Scientist: What surface does the binder cover?

Colleague: It starts on a largely hydrophobic helical face near the N-terminus of a helix-turn-helix domain-containing protein from Gammaproteobacteria. Every structure and binding outcome here is computed, with nothing measured.

Scientist: The target sequence is: TYSISDGAKNFFQDIATMVEKDAIPQTLLAIWGQSILSEGWTTIPNVLIRSQSLLNISNSELVLLMHLISFIHHPLSQVYPSINLLAERMNQDRRTIQRTMKRLEDKELVRKRIRSKGSKDIGLTNTYDVDPLMRKLISLQLSKRIGSEQITSPH

The starting minibinder, of 87 residues, is: SLELMQHIEISMKLNPELAEEAMRRFRAFAREWAAENKANGADVEMELDDDGEPTAVYARDDDLAVLLVMEIKGDYLILNLYEENLQ

Predicted structure:
């Protein structure tokens, strides 16, 4: 059965793949090579990694955050992973992902997305964003700048 | 019933090599896709720029309508796919 949309979707996927390959920074290419980076990469700021204890983030919570962040690097596309997709990628059951997400929400590191504004109550979505995490990391950086202006030490 | 619209957008910063290749591919695909859909009985419309190159192509049958658009906004080349279920 012919569909007018199948070819168009395949074409858009091919373009998306081309864009991600051609956007590889030279330093990353030198470290990993093109083969490893062919499906893209994720940028994790050091402040998140280095603040795990300060933010009271467990190992499983940090891994879930990394997966959420990995969807931010798509070229301006509106992609928000479902719980089912996250469970498949992390090799965890859905309930485990939901519990981990709930703990992150309780710690104000993620926020549940709610469709509103004109679109109506189509029901709750099972997707989350990391805007609260980003705000906390910004706050931590501001605190460090104020403190470091008084004393300089080598790292 | 609730009609579902699928929307895929790809944005890339204008870069001589990357953007030029994407535009070339879009133009070739638009022509081939339009011809194929017209041969299969779909209603097809194409928009062209001043140089005669495709900037948008639309196809519709009884079940679906699909619109592909390429445009330049500022320093970005933007490709959009819009799909509407007509049933």
């Amino acid at each position: 059965t012919y569909s007018i949309s199948d070819g168009a979707k395949n074409f858009f996927q091919d373009i998306a793949t081309m864009v991600e390959k051609d956007a590889i920074p030279q330093t990353l290419l030198a470290i990993w090579g093109q083969s490893i980076l062919s499906e893209g990469w994720t940028t994790i700021p050091n402040v998140l990694i280095r603040s795990q204890s300060l933010l009271n983030i467990s190992n499983s919570e940090l891994v879930l955050l990394m997966h959420l962040i990995s969807f931010i690097h798509h070229p301006l596309s509106q992609v928000y992973p479902s719980i089912n997709l996250l469970a498949e990628r992390m090799n965890q059951d859905r309930r485990t992902i939901q519990r981990t997400m709930k703990r992150l929400e309780d710690k104000e590191l993620v926020r549940k997305r709610i469709r509103s504004k004109g679109s109506k109550d189509i029901g709750l979505t099972n997707t989350y964003d990391v805007d609260p995490l980003m705000r906390k990391l910004i706050s931590l950086q501001l605190s460090k700048r104020i403190g470091s202006e008084q004393i300089t030490s080598p790292h | 019933s609730l009609e579902l619209m699928q929307h895929i957008e790809i944005s890339m910063k204008l870069n001589p090599e990357l953007a030029e290749e994407a535009m070339r591919r879009f133009r070739a695909f638009a022509r081939e896709w339009a011809a194929e859909n017209k041969a299969n009985g779909a209603d097809v419309e194409m928009e062209l720029d001043d140089d005669g190159e495709p900037t948008a192509v639309y196809a519709r049958d009884d079940d679906l309508a699909v619109l592909l658009v390429m445009e330049i906004k500022g320093d970005y080349l933007i490709l959009n796919l819009y799909e509407e279920n007509l049933q």

What does tryptophan in place of Asn80 do in the binder's fifth strand?

Colleague: Predicted binding is about unchanged, so the baseline, our best design so far, stays. Asn80 grazes target Phe12, whereas tryptophan rests against target Arg115. New salt bridges to that arginine also appear, without a net benefit.

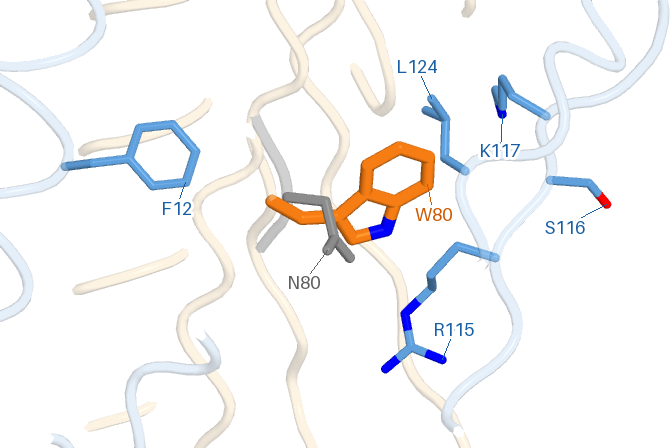
Tryptophan (orange) in place of Asn80 (gray, overlaid on the new pose), with target residues including Phe12 and Arg115 in blue. In every panel, a dashed line is a polar contact in that particular model; the text counts only contacts that most of the models share.

Scientist: And arginine in place of Leu79, next door?

Colleague: It is predicted to bind worse. Leucine lies against target Phe12 and Ile15, while the variant has no reliable pose. A charge probably suits that greasy patch poorly.

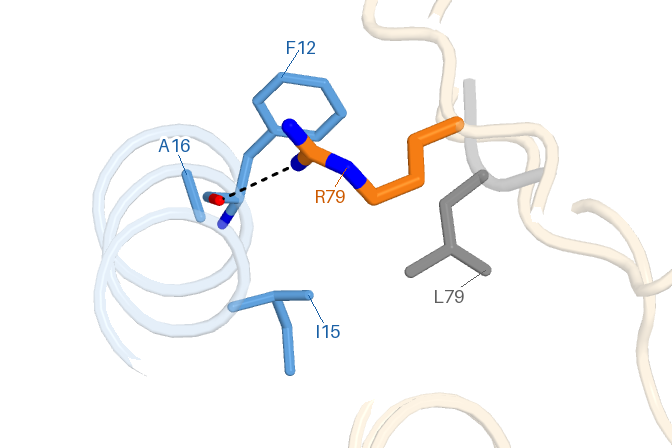
Arginine in place of Leu79, with target Phe12, Ile15 and Ala16.

Scientist: What about serine in place of Glu36 in the first helix, with glutamate in place of Leu64 in the fourth strand?

Colleague: The pair is a predicted gain and becomes the baseline. Position 36 loses a faint contact with target Tyr2. Leu64 simply touches target Ile4, but glutamate hydrogen-bonds to the backbone of Ile4 and Ser5 and to the Ser5 side chain. A carboxylate suits the exposed amides at the start of a helix. The binder also shifts, pairing its first strand with the backbone of target Leu76 and Gln78. Neither substitution can be credited alone.

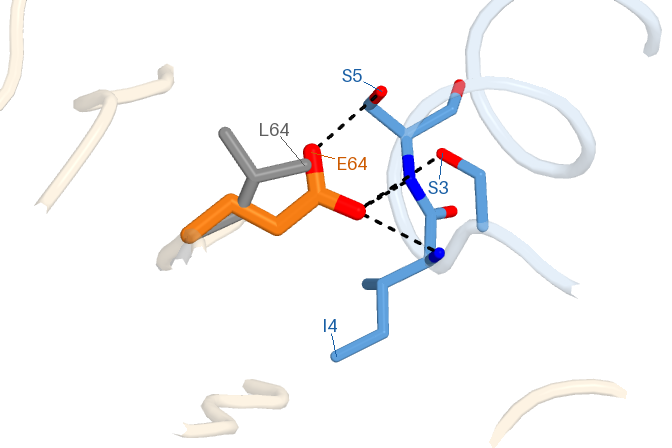
Glutamate in place of Leu64, old binder overlaid, with target Ser3, Ile4 and Ser5.

Scientist: Phenylalanine in place of Arg60 in the third strand, plus glutamine in place of Leu68 in the fourth?

Colleague: Computed binding goes down sharply. Arg60 only brushes target Ile4, and Leu68 sits against target Ala8; the variant cannot be placed with confidence. Burying a polar amide may be costly, but either change could be responsible.

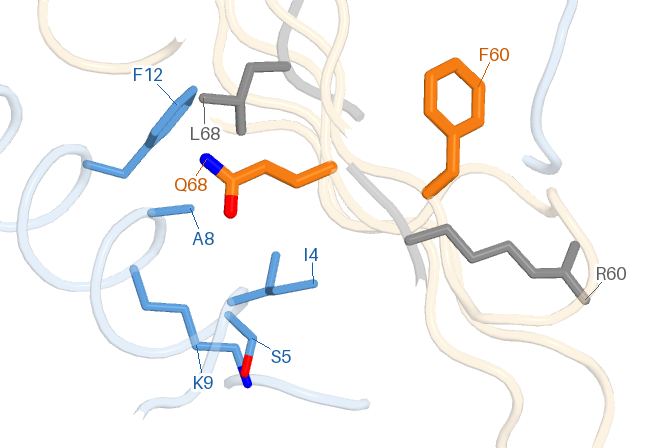
Phenylalanine in place of Arg60 and glutamine in place of Leu68, laid onto the earlier pose, with target Ile4, Ala8 and Phe12.

Scientist: How does leucine in place of Trp33 fare in the first helix?

Colleague: Predicted binding is stronger, and leucine is kept. Tryptophan touches target Ile4 and Ala8 and hydrogen-bonds to the Ile4 backbone, while leucine hardly reaches Tyr2 and Ile4. Binder Val66 now meets target Ala8, and binder Leu68 moves to Phe12, so less bulk may let the neighbours settle.

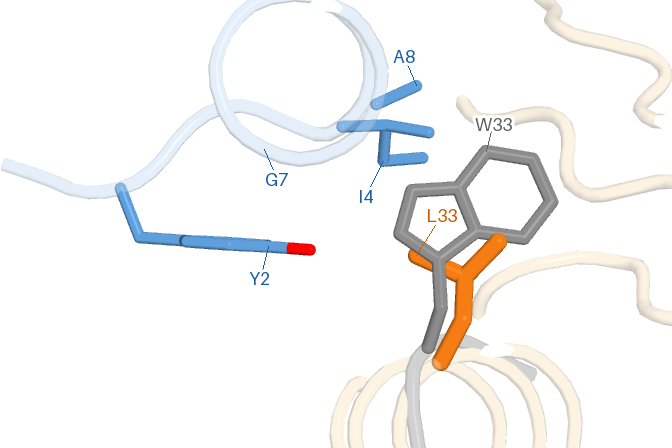
Leucine in place of Trp33, with target Tyr2, Ile4 and Ala8.

Scientist: And leucine in place of Phe29, one turn away?

Colleague: That step is a predicted loss. The ring covers target Gly7, Ala8 and Phe11. Leucine misses Gly7, and the binder shifts, changing its strand pairing. A broad ring may better fill the space above glycine.

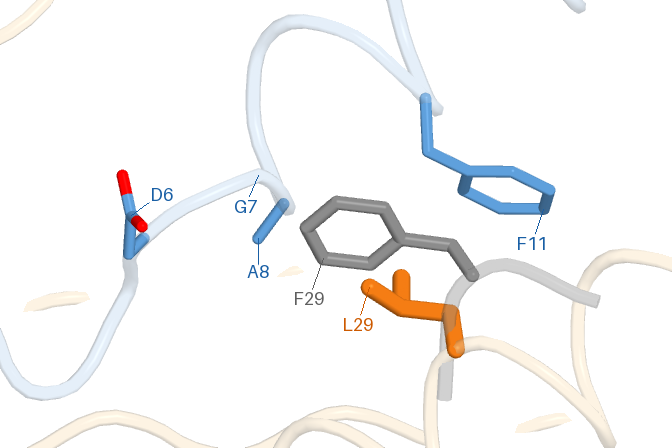
Leucine in place of Phe29, with target Gly7, Ala8 and Phe11.

Scientist: Methionine in place of Arg25, on the same helix?

Colleague: It is far inferior by the score. Arginine stretches across target Phe11, Ile15 and Met18, presumably using its hydrocarbon stem. The variant gives no dependable pose, so there are no new contacts to explain the drop.

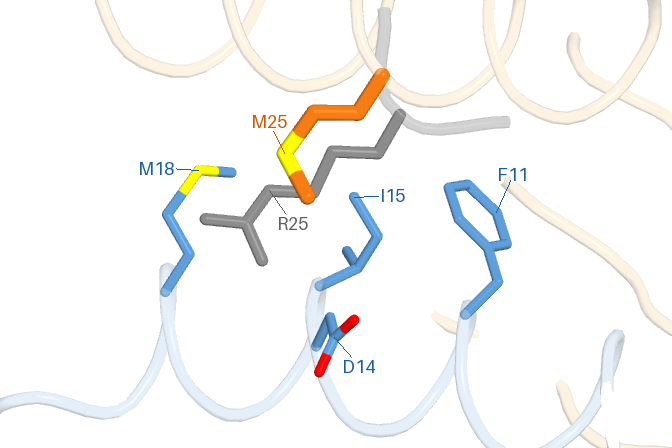
Methionine in place of Arg25, with target Phe11, Ile15 and Met18.

Scientist: In the first strand, what about methionine in place of Gln6 with aspartate in place of Ser11?

Colleague: Predicted binding is weaker. Gln6 hydrogen-bonds to target Ser82, Arg115 and Gly123, and Ser11 pairs with the backbone of target Gln78. In the shifted pose, methionine lies against target Phe12, Phe71 and Leu85, while aspartate merely skims Leu76.

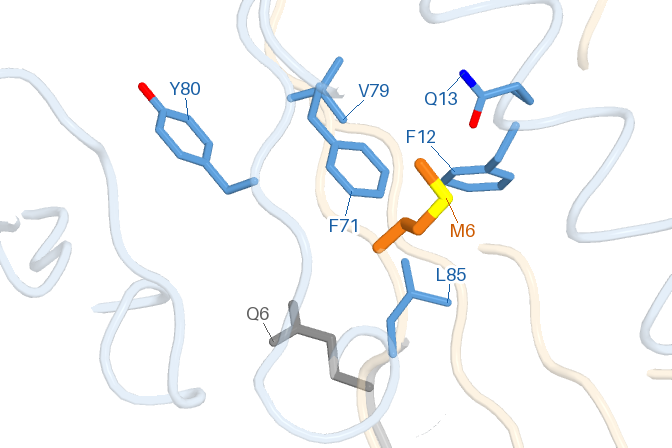
Methionine in place of Gln6, old binder overlaid, with target Phe12, Phe71 and Leu85.

Scientist: Suppose methionine in place of Gln6 comes with aspartate in place of Glu9?

Colleague: Computed binding goes down. Methionine again finds target Phe12 and Leu85. Glu9 pairs with target Tyr80 and forms salt bridges with Arg113 and Arg115; the shorter aspartate lacks those bridges and pairs with Gln78 instead.

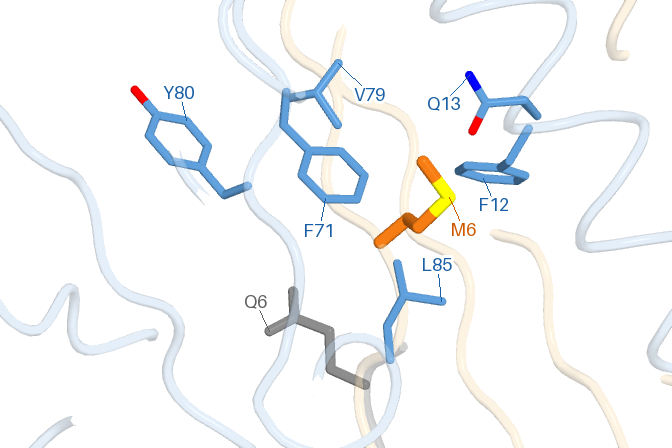
Methionine in place of Gln6, old binder overlaid, with target Phe12, Tyr80 and Leu85.

Scientist: And methionine in place of Gln6 by itself?

Colleague: This too is a predicted loss. Glutamine's hydrogen bonds give way to contacts with target Val79 and Leu85, and binder His7 loses its pairing with target Ser82. A hydrophobic side chain here seems to seek the target's nonpolar patch and pull the strand out of register.

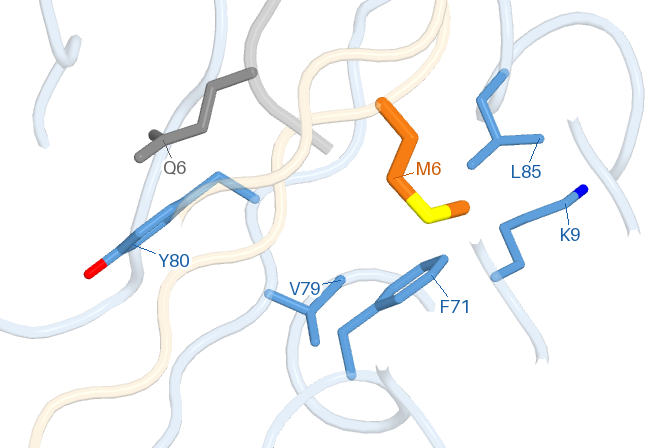
Methionine in place of Gln6, old binder overlaid, with target Val79 and Leu85.

Scientist: What of isoleucine in place of Met5, with glutamate in place of Arg60?

Colleague: The pair is predicted to bind far worse. Met5 rests on target Gly123 and Thr125, whereas isoleucine only grazes Lys9, and the shifted strand loses its bonds to target Ser82. Position 60 scarcely reaches target Ile4 either way. The two effects cannot be separated.

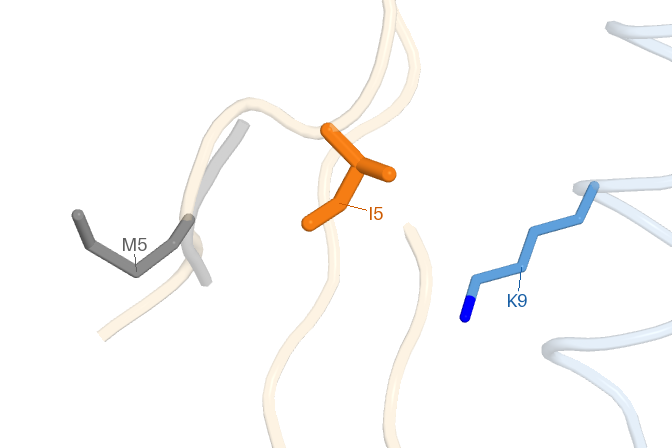
Isoleucine in place of Met5, old binder overlaid, with target Lys9.

Scientist: Arginine in place of His7, in the first strand?

Colleague: Computed binding goes up, and arginine joins the baseline. It keeps histidine's backbone bonds to target Ser82 and its contacts with Lys9 and Leu85, and adds a salt bridge to Glu88. That bridge plausibly helps outweigh the nearby positive charge of Lys9 and the loss of binder Glu83's bridge to that lysine.

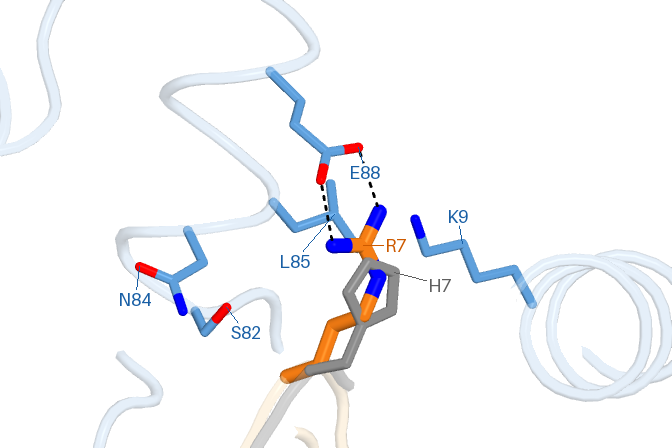
Arginine in place of His7, with target Lys9, Ser82, Leu85 and Glu88.

Scientist: What does tyrosine in place of Arg60 do?

Colleague: It brings a large predicted loss. Arginine's faint touch on target Ile4 disappears, binder Val66 also leaves Ile4, and binder Leu79 leaves target Ile15. These contacts hardly explain the size; Arg60 may support the binder's own fold.

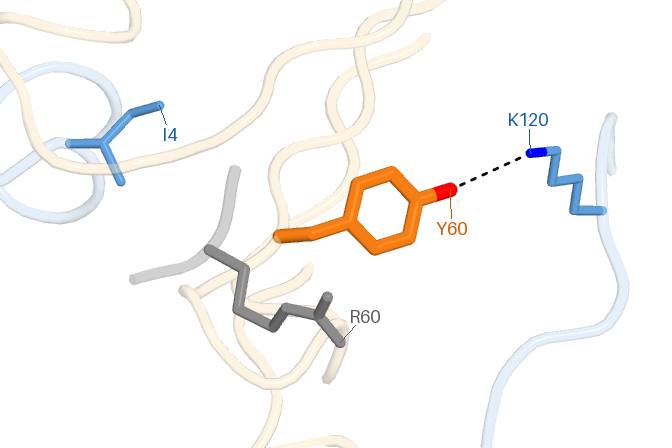
Tyrosine in place of Arg60, with target Ile4 and Lys120.

Scientist: Phenylalanine in place of Leu4 in the first strand, together with methionine in place of Arg25?

Colleague: That design is superior by the score, and both substitutions carry forward. Leu4 pairs with the backbone of target Leu124; phenylalanine pairs with Gly123 and leans on Ile122. Methionine keeps arginine's contacts with target Phe11 and Ile15, trading Met18 for Asp14. Since methionine alone is a large predicted loss on an earlier baseline, its effect appears to depend on context, and phenylalanine's share is not isolated.

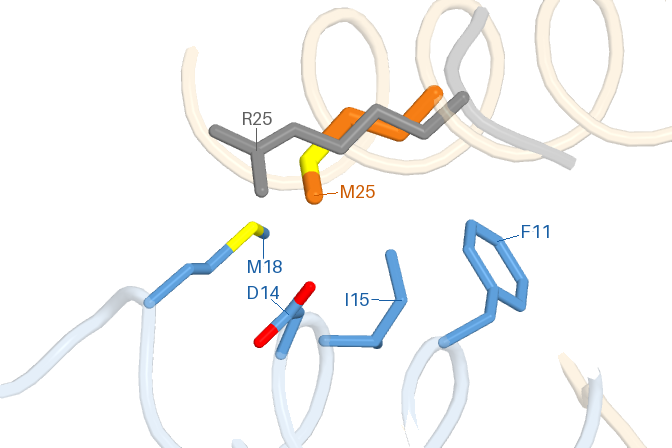
Methionine in place of Arg25, with target Phe11, Asp14 and Ile15.

Scientist: How about tyrosine in place of Asn80?

Colleague: Predicted binding is much weaker. Like asparagine, tyrosine only skims target Phe12, and it brushes Arg115 too. Binder Phe4 and Met5 lose their hold on target Gly123. Bulk alone is an unlikely cause, because tryptophan is tolerated in the starting design; the ring may disturb this later pose specifically.

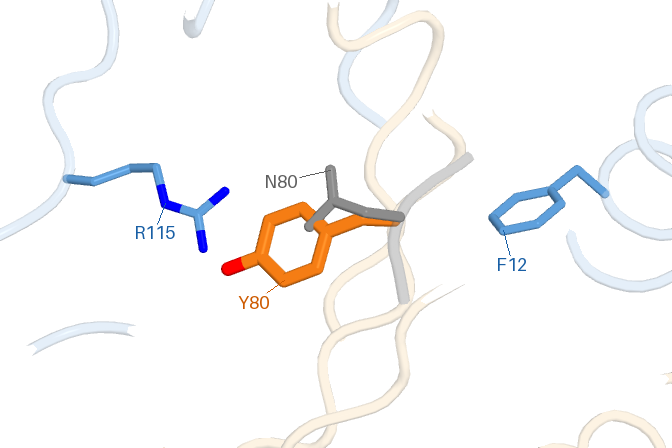
Tyrosine in place of Asn80, with target Phe12 and Arg115.

Scientist: Tyrosine in place of Gln6 and glutamate in place of Lys13, both in the first strand?

Colleague: Computed binding falls steeply. Gln6 by now rests on target Thr125, while tyrosine moves onto Phe12, Phe71, Val79 and Leu85 as the pose shifts. Lys13 pairs with target Leu76, but glutamate makes no lasting contact. The shift resembles that with methionine at position 6, though both substitutions may contribute.

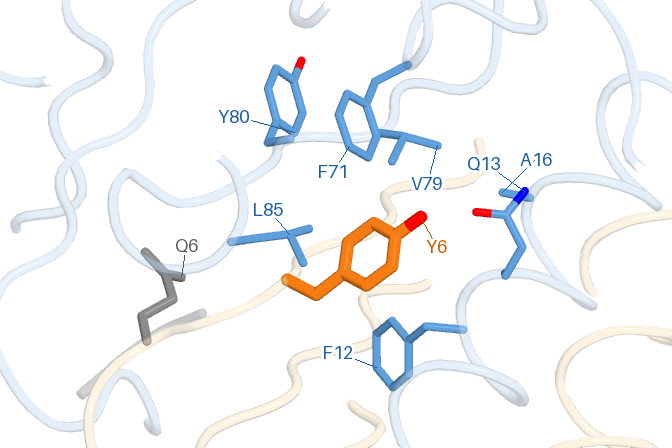
Tyrosine in place of Gln6, old binder overlaid, with target Phe12, Phe71, Val79 and Leu85.

Scientist: And lysine in place of Met5, with tryptophan in place of Glu9?

Colleague: They are predicted to bind far worse, and no convincing pose emerges. Met5 lies against target Gly123 and Thr125, and Glu9 bridges to target Arg113 and Arg115. Tryptophan cannot form those salt bridges, and lysine adds charge at a packing site, so either could be at fault.

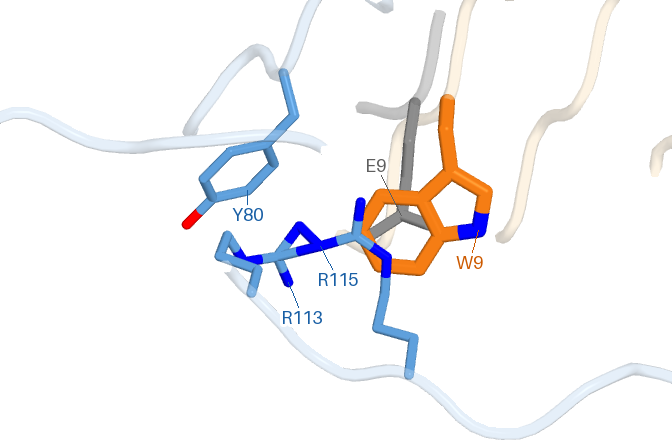
Tryptophan in place of Glu9, laid onto the earlier pose, with target Tyr80, Arg113 and Arg115.

Scientist: Which design is best overall?

Colleague: The one carrying Phe4, Arg7, Met25, Leu33, Ser36 and Glu64. It is predicted to bind far better than the start, with a confidently modelled interface. Its sequence is: SLEFMQRIEISMKLNPELAEEAMRMFRAFARELAASNKANGADVEMELDDDGEPTAVYARDDDEAVLLVMEIKGDYLILNLYEENLQ

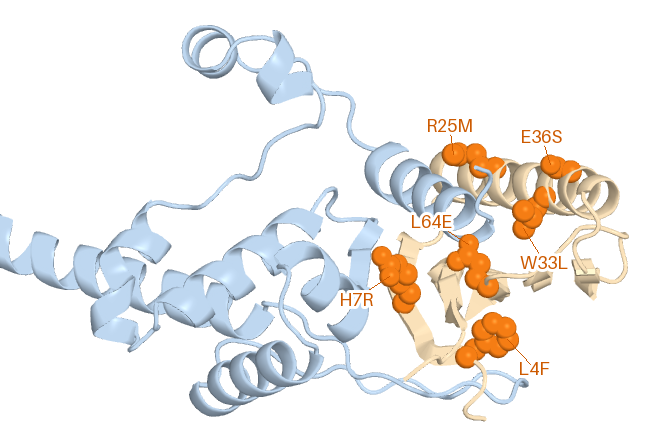
The whole final complex, with the target pale blue, the binder pale orange and side chains that differ from the start as orange spheres.

Scientist: So what does this target want from a binder?

Colleague: The predictions favor a first strand whose positions 7, 9, 11 and 13 pair with the backbone of target Ser82, Tyr80, Gln78 and Leu76. Along it, they favor arginine at 7 for target Glu88, glutamate at 9 for target Arg113 and Arg115, and nonpolar residues at 4 and 5 against the target loop around Gly123.

Hydrophobic binder residues Ile8, Ile10, Leu68, Leu79 and Leu81 surround target Phe12, while Met25, Phe26 and Phe29 cover target Phe11. The models prefer a ring at 29 but leucine over tryptophan at 33, and the best design caps the target helix with Glu64.

They disfavor large hydrophobic residues at binder position 6, arginine at 79, tyrosine at 80 and replacement of Arg60. More generally, they argue against extra packing that costs the first strand its register.